Designing a minibinder against Lichenicola PqiC

An arginine on a helix, lying beside an exposed β-strand, marks this site on PqiC, a membrane integrity-associated transporter subunit from Lichenicola. It offers a binder both a charged tip to pair with and a hydrocarbon stem to rest against.

The target sequence, which may be one domain of the protein: MKPTVSLLLASLALAGCAAPGLRTYVLTGPEFATARPAVEALSTTIIEVRPVLLPDHLDSRDILRRVGANELVASHNGRWGDRLSVGIRLAIAADLQARLPQDSIVTTSPIQPDFRRLNLTITSFELDQAGTLAVDASWSIETTRPPAILARRRARIVVTGVAMDDRAQVAAMSGLLDRLASVITPGL

The starting design, a minibinder of 63 residues: GEDSKITVYIEVEKFIKDKNGKEKEIFRLEGKNSVDASDDEAFEEFVKEIIEKGEKLAKEVLQ

A model of the two together, with the target as the first chain:
Amino acid sequence: MKPTVSLLLASLALAGCAAPGLRTYVLTGPEFATARPAVEALSTTIIEVRPVLLPDHLDSRDILRRVGANELVASHNGRWGDRLSVGIRLAIAADLQARLPQDSIVTTSPIQPDFRRLNLTITSFELDQAGTLAVDASWSIETTRPPAILARRRARIVVTGVAMDDRAQVAAMSGLLDRLASVITPGL
Amino acid sequence: GEDSKITVYIEVEKFIKDKNGKEKEIFRLEGKNSVDASDDEAFEEFVKEIIEKGEKLAKEVLQ
């Protein structure tokens, strides 16, 4: 009779699935890094932020760092609350809404026929061993009435001096997304 | 950090679609600047300049 031993082994296995001290992080705006625009806007524009496109190897819950030309390592102490693409989408939407308080930034398809779409692709978003964090992004802004692409733009934003710990990385990534939002805003 | 730099590279492209739906690039404008990480105003002024220049070129090319 060894049912007690089997239950103990199963209990130990379940306990081993939860690492002590693991923190969950979210990319959120804002801490406002910039003042709101002073320009008075009399119209409300609806802007849909589409699902953000991200390379599959980045689009996980792992907080990744580059440690070599062909090597990324995951943090042992923290992870994202959602897939990174979801976190980026929500952070960008929040950052844009903060910068455009007179407009409606949404992440669901609008019922109204006249709105704009932001199509955002992130091709790189990583911290390396030198403390360099970079985002490489391209986006287009499309109207629905008439259907048209207003602009296609690309930016690479590089920040140095980022400490190699989860809190510093997450804060820097949130700030860098706010900078990206400031680059996107003029085309909306 | 207070000693951190932000380097931004911005590329503004304008495309049109031909009758077959293929994209044809009509211009590409690139800009680069480095500012202190804490200098939000300098960053945003540079971004505004590049975007405005791109919009002006788009207008001129697409008249």
């Amino acid at each position: 009779m060894k049912p007690t031993v089997s239950l103990l082994l199963a209990s130990l296995a379940l306990a081993g699935c939860a690492a002590p001290g693991l923190r969950t992080y979210v990319l959120t705006g804002p801490e406002f890094a910039t003042a709101r625009p002073a320009v008075e806007a009399l119209s409300t524009t609806i802007i849909e932020v589409r699902p953000v496109l991200l390379p599959d190897h980045l689009d996980s819950r792992d907080i990744l760092r580059r440690v070599g030309a062909n090597e990324l390592v995951a943090s042992h102490n923290g992870r994202w609350g959602d897939r990174l693409s979801v976190g980026i989408r929500l952070a960008i939407a929040a950052d844009l809404q903060a910068r455009l308080p007179q407009d409606s930034i949404v992440t669901t398809s609008p019922i109204q026929p006249d709105f704009r779409r932001l199509n955002l692709t992130i091709t790189s978003f990583e911290l390396d061993q030198a403390g360099t964090l970079a985002v490489d992004a391209s986006w287009s802004i499309e109207t629905t009435r008439p259907p048209a692409i207003l602009a296609r733009r690309r930016a690479r934003i590089v920040v140095t001096g980022v400490a190699m710990d989860d809190r510093a990385q997450v804060a820097a990534m949130s700030g860098l997304l706010d900078r990206l939002a400031s680059v996107i805003t003029p085309g909306l | 950090g207070e000693d951190s730099k932000i380097t931004v590279y911005i590329e503004v492209e304008k495309f049109i679609k031909d009758k077959n739906g293929k994209e044809k690039e009509i211009f590409r404008l690139e800009g680069k600047n480095s500012v202190d990480a804490s200098d939000d105003e300098a960053f945003e002024e540079f971004v505004k300049e590049i975007i405005e220049k791109g919009e002006k070129l788009a207008k001129e090319v697409l008249q």

All structures and outcomes described here are computed predictions, and none has been measured in an experiment.

That arginine is the target's R179, which meets I6, A37, D40 and F43 of the starting binder. The binder's first strand pairs with the target's strand through backbone hydrogen bonds to R154, R156, V158 and T160, while its helix covers the target's I157, V183 and P186. Each design below is made from the best design so far and compared with it.

1. I51Y, in the binder's helix, is predicted to strengthen binding greatly. The isoleucine lies against the target's R153 and P186. Tyrosine keeps both contacts and adds a hydrogen bond to the backbone of the target's V183, so the gain probably comes from a ring that covers the same surface while carrying a hydroxyl to a polar partner. Elsewhere, binder Y9 and E44 lose their contacts with target R156 and S182, respectively. I51Y is carried forward.

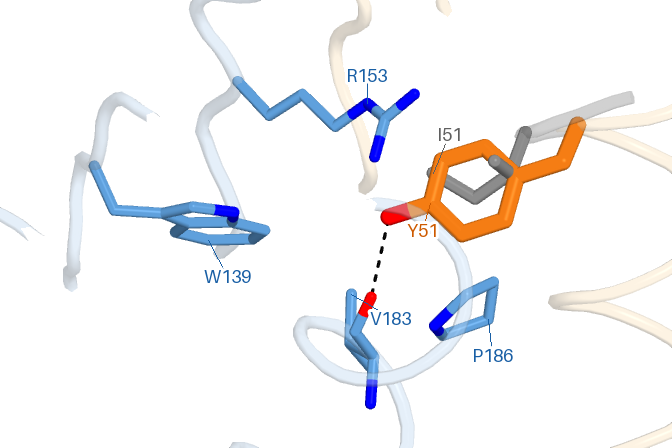
I51Y is shown with target residues W139, R153, V183 and P186, the old side chain in gray, the new one in orange and the target's residues in blue. Dashes in these pictures mark polar contacts in a single prediction; the text goes by what most predictions agree on, which may be fewer bonds.

2. E11A, in the first strand, is predicted to be neutral. In the best design so far, the glutamate holds the target's R154 through a backbone hydrogen bond. Alanine keeps that bond and also touches R154, while the binder's R28 comes near this like charge. The main chain seems to matter more here than the side chain. With no gain, E11 stays.

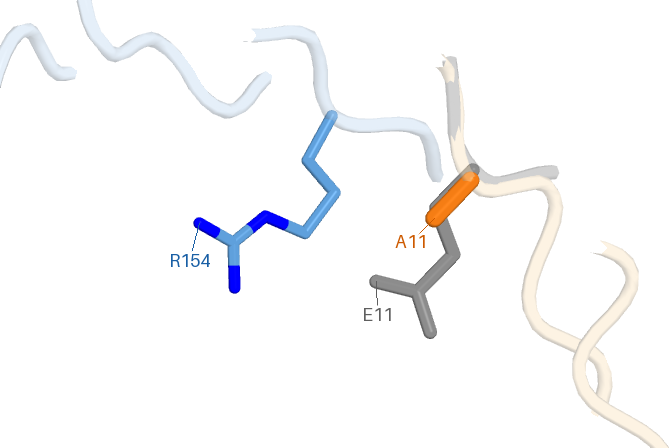
E11A is shown beside the target's R154.

3. With I6H, also in the first strand, the design is predicted to bind much worse. Isoleucine sits against the target's I157, V159 and R179. Histidine keeps the latter two but loses I157, and the neighbouring binder residue K5 gives up a hydrogen bond to target T160. A polar ring probably suits this largely nonpolar patch poorly, and new contacts farther along the strand, including a salt bridge from E11 to target R154, do not compensate. The mutation is dropped.

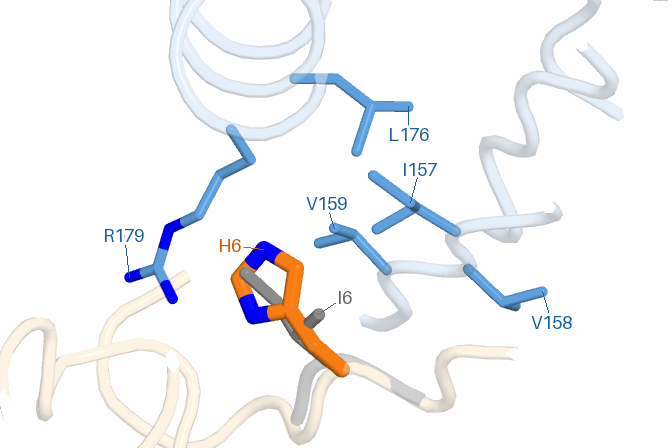
I6H is shown among the target's I157, V158, V159, L176 and R179.

4. D39E, in the loop just before the binder's helix, is predicted to impair binding. The aspartate only grazes the target's R179, and the longer glutamate makes no lasting contact with the target. Elsewhere, binder E13 gains a salt bridge to target R152, while binder K14 meets target A151 and nears the positive R153. These mixed changes do not clearly explain the loss. D39 is kept.

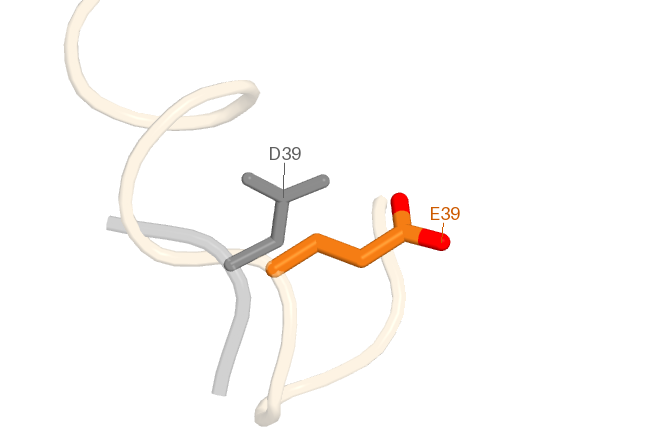
D39E is shown with no target residue close enough to be drawn.

5. D36G in the second strand and Y51I in the helix are together predicted to be strongly deleterious. Position 36 makes only marginal contact with the target's R179, as either aspartate or glycine. Isoleucine at 51 still lies against target R153 and P186 but cannot hydrogen-bond to the backbone of V183. Since this reverses the mutation in design 1, it probably explains much of the loss, though the share due to D36G is unknown. Neither mutation is retained.

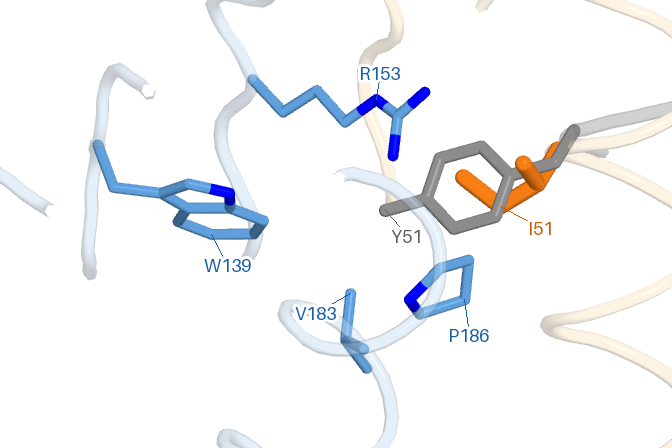
Y51I is shown with the target's W139, R153, V183 and P186.

6. Combining E23R in the second strand with Y51W in the helix is predicted to weaken binding sharply. E23R replaces a salt bridge to the target's R152 with a close approach of positive charges. Tryptophan keeps the contact with target R153 and the hydrogen bond to V183, but rests against V183 in place of P186. Binder F15 also shifts from target R152 to A151. Repulsion, the bulkier ring or both could be responsible, and E23 and Y51 remain.

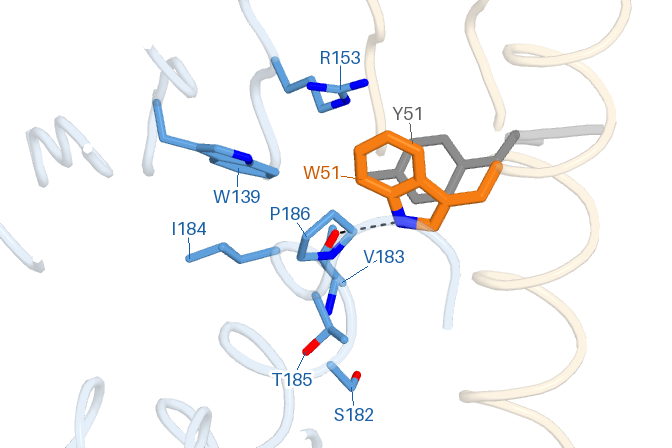
Y51W is shown with the target's W139, R153 and residues S182 to P186.

7. The loop mutation D39S is predicted to be highly damaging. Serine, like aspartate, only brushes the target's R179, but the binder's S4 and K5 lose hydrogen bonds to the backbone of target T160. Removing a negative charge near R179 may loosen this end of the interface, although the direct contacts at position 39 say little. The best design so far is unchanged.

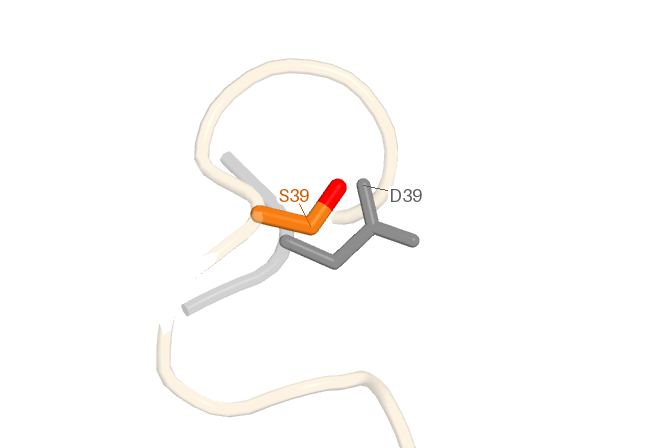
D39S is shown without target residues, none being near enough to draw.

8. I10S, in the middle of the first strand, is predicted to impair binding severely. Isoleucine makes a nonpolar contact with the target's V183. With serine, the binder cannot be placed on the target with any certainty, so its new contacts are unknown. A small polar side chain plausibly leaves a gap where the binder's strand meets the target's helix. I10 stays.

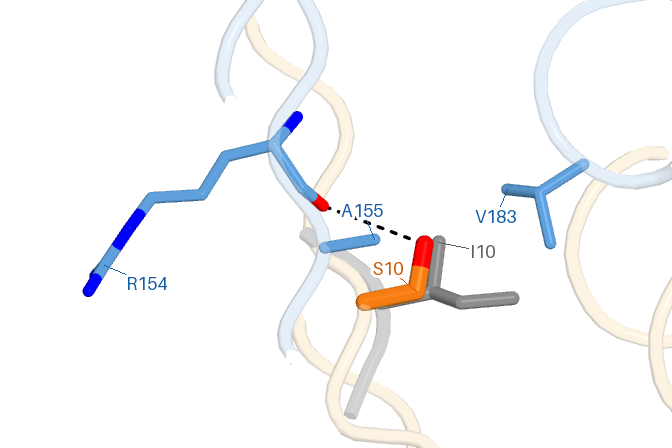
I10S is shown with the target's R154, A155 and V183.

9. A design carrying F15D, farther along the first strand, is predicted to bind far worse. The phenyl ring lies against the target's R152, and aspartate replaces that contact with a salt bridge. Binder E11 also gains a salt bridge to target R154, while binder K5 loses a hydrogen bond to target T160. Charged groups must shed water to pair, so covering R152 with a ring may be worth more than offering it another acid. F15 is kept.

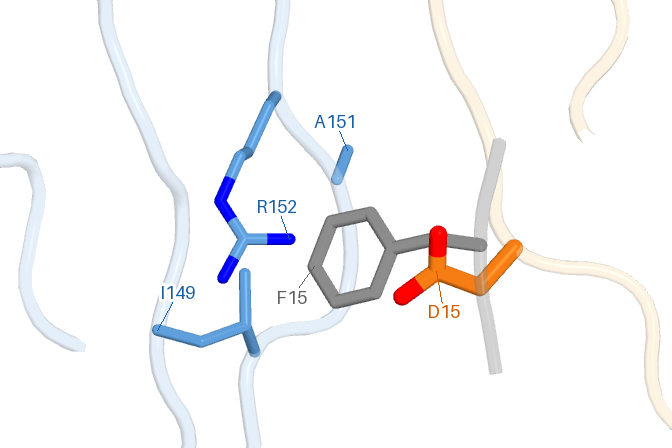
F15D is shown with the target's I149, A151 and R152.

10. D39H, in the loop before the helix, is predicted to weaken binding greatly. The faint contact with the target's R179 disappears, and histidine finds no stable partner on the target. Of the replacements for D39, glutamate costs less than serine or histidine, which suggests that negative charge helps and that aspartate's shorter reach suits the loop. The contacts alone do not establish this. D39 remains.

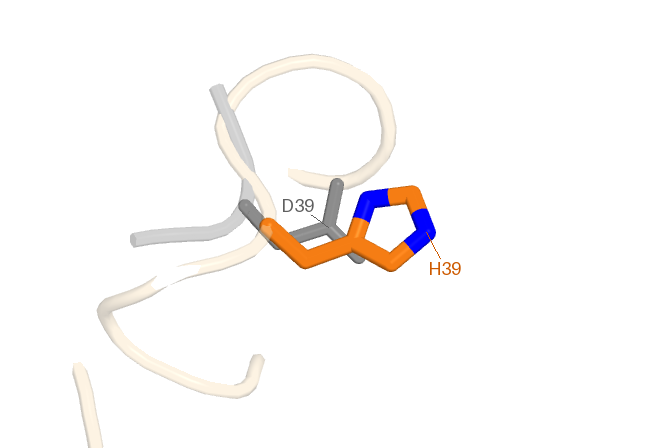
D39H is shown with no target residue within drawing range.

11. G1N at the binder's amino terminus and Y9M in the first strand are together predicted to improve binding. Residue 1 only skims the target's G161, before and after. Methionine keeps the backbone hydrogen bond to target R156 and also lies along that residue, which tyrosine no longer does in the best design so far. A flexible side chain may follow the arginine's stem more easily, but neither mutation is tested alone. Both are carried forward.

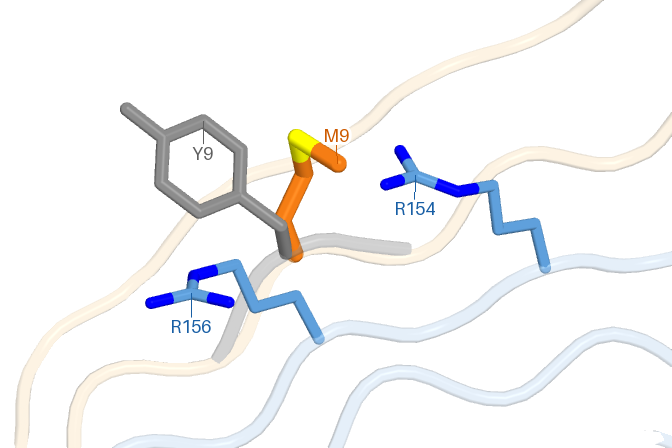
Y9M is shown with the target's R154 and R156.

12. K5T and I6L, neighbours in the first strand, are together predicted to be highly advantageous. Threonine keeps lysine's backbone hydrogen bonds to the target's T160. Leucine stays against target R179 and contacts I157 in place of V159. Farther away, binder K14 settles against target I149 and A151, though near the like charge of R153. Threonine's preference for strands and leucine's different shape could each contribute, and their effects cannot be separated. Both join the best design so far.

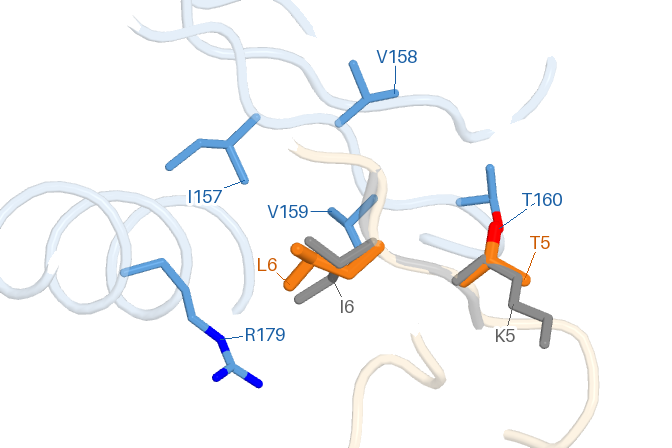
K5T and I6L are shown with the target's I157, V158, V159, T160 and R179.

13. T5L is predicted to be strongly deleterious. Leucine makes the same backbone hydrogen bonds to the target's T160 as threonine, so the local contacts do not explain the result. The losses lie at the strand's other end, where binder E13 loses its salt bridge to target R152 and binder K14 leaves target I149 and A151. Threonine, which branches at its β-carbon, may hold the strand in a better shape for pairing. T5 stays.

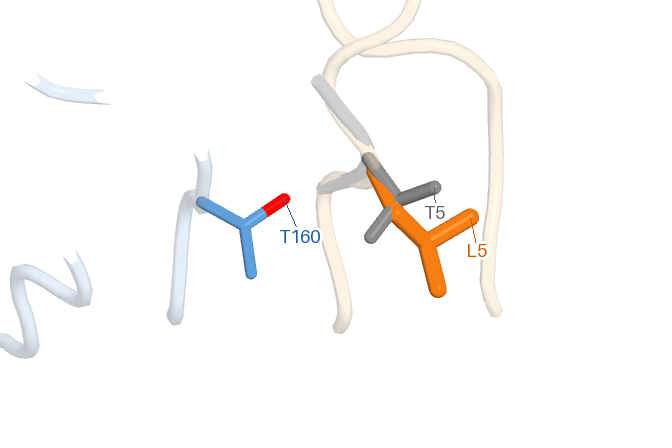
T5L is shown beside the target's T160.

14. When T5L is paired with F27M in the second strand, the design is predicted to bind much worse. Position 27 has no persistent contact with the target as either residue, and position 5 keeps its backbone bonds to target T160. Binder E13 and K14 lose the same contacts as in design 13, although Y51 gains one with target V183. T5L alone is enough to produce a large loss, and F27M does not rescue it. Neither is kept.

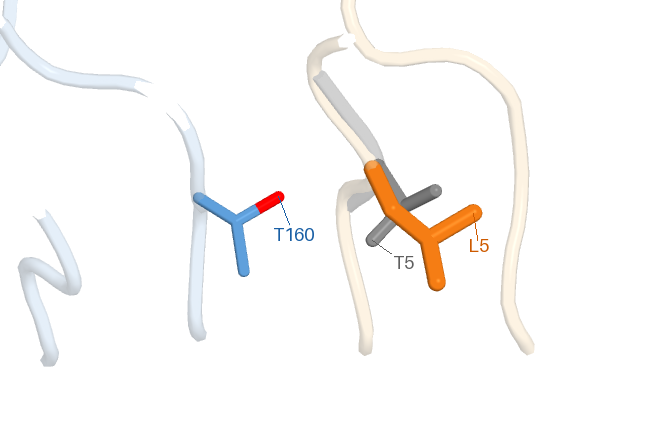
T5L, from the design that also carries F27M, is shown beside the target's T160.

15. D3A, in the binder's amino-terminal loop, is predicted to impair binding severely. Aspartate makes glancing contact with the target's T160, and alanine has no lasting contact. Again binder E13 parts from target R152, and binder K14 from target I149 and A151. So small a local change does not account for the outcome, though a negative charge may help near this arginine-rich site. D3 is retained.

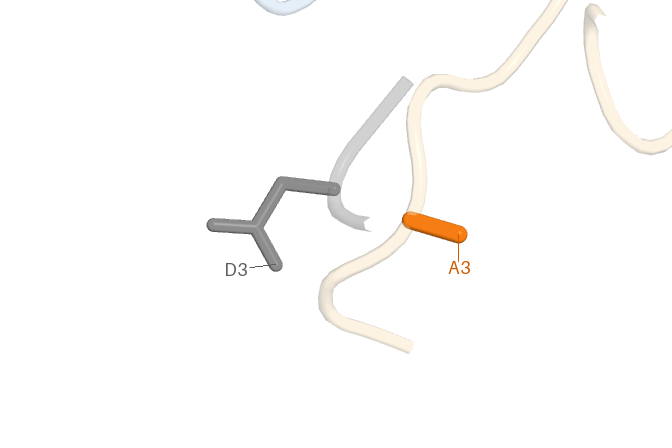
D3A is shown with no target residue close enough to appear.

16. T5F is predicted to be very damaging. The backbone hydrogen bonds to the target's T160 persist, but the adjacent L6 moves from target I157 to V159. Binder V12 loses its contact with target R153, and binder E13 its salt bridge to target R152. As with leucine, a large nonpolar side chain at position 5 appears to unsettle the strand well beyond the mutation. T5 remains.

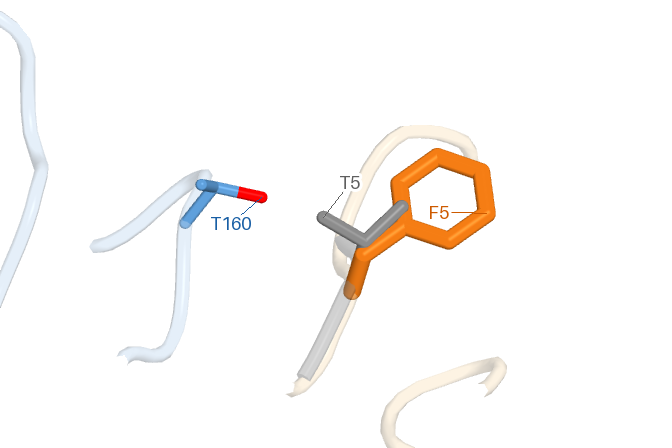
T5F is shown beside the target's T160.

The best design overall is design 12, which carries G1N, K5T, I6L, Y9M and I51Y. It is predicted to bind far better than the starting design, and its interface is modelled with confidence.

Its sequence: NEDSTLTVMIEVEKFIKDKNGKEKEIFRLEGKNSVDASDDEAFEEFVKEIYEKGEKLAKEVLQ

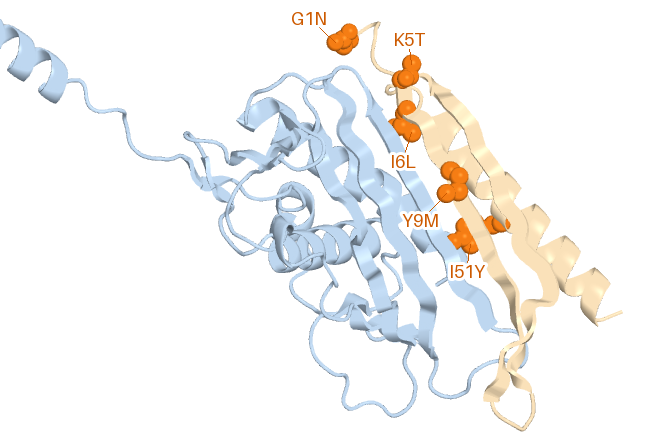
The whole final complex is shown with the target in pale blue, the binder in pale orange and the side chains that differ from the start as orange spheres.

The predictions favor a binder that pairs a strand with the target's backbone from L150 to T160 and lays a helix over the adjoining nonpolar surface. Along that strand they favor threonine at position 5, an aliphatic residue at 6 against the target's I157 and R179, isoleucine at 10 against V183, and phenylalanine at 15 over R152. Methionine at 9, beside target R156, is supported only together with G1N, while position 11 tolerates alanine. In the helix, F43 and V47 cover target V183, though neither is varied. The clearest single gain is tyrosine at 51, which lies against the target's R153 and P186 and hydrogen-bonds to the backbone of V183.

Around this core, the binder's acids meet the target's arginines: E13 and E23 pair with R152, D40 with R179, and E44 with R99. The predictions also favor keeping the binder's D3 and D39, despite their slight contact. They argue against polar replacements at 6 and 10, large nonpolar residues at 5, trading the ring at 15 for a salt bridge and, less certainly, a positive charge at 23 or tryptophan at 51.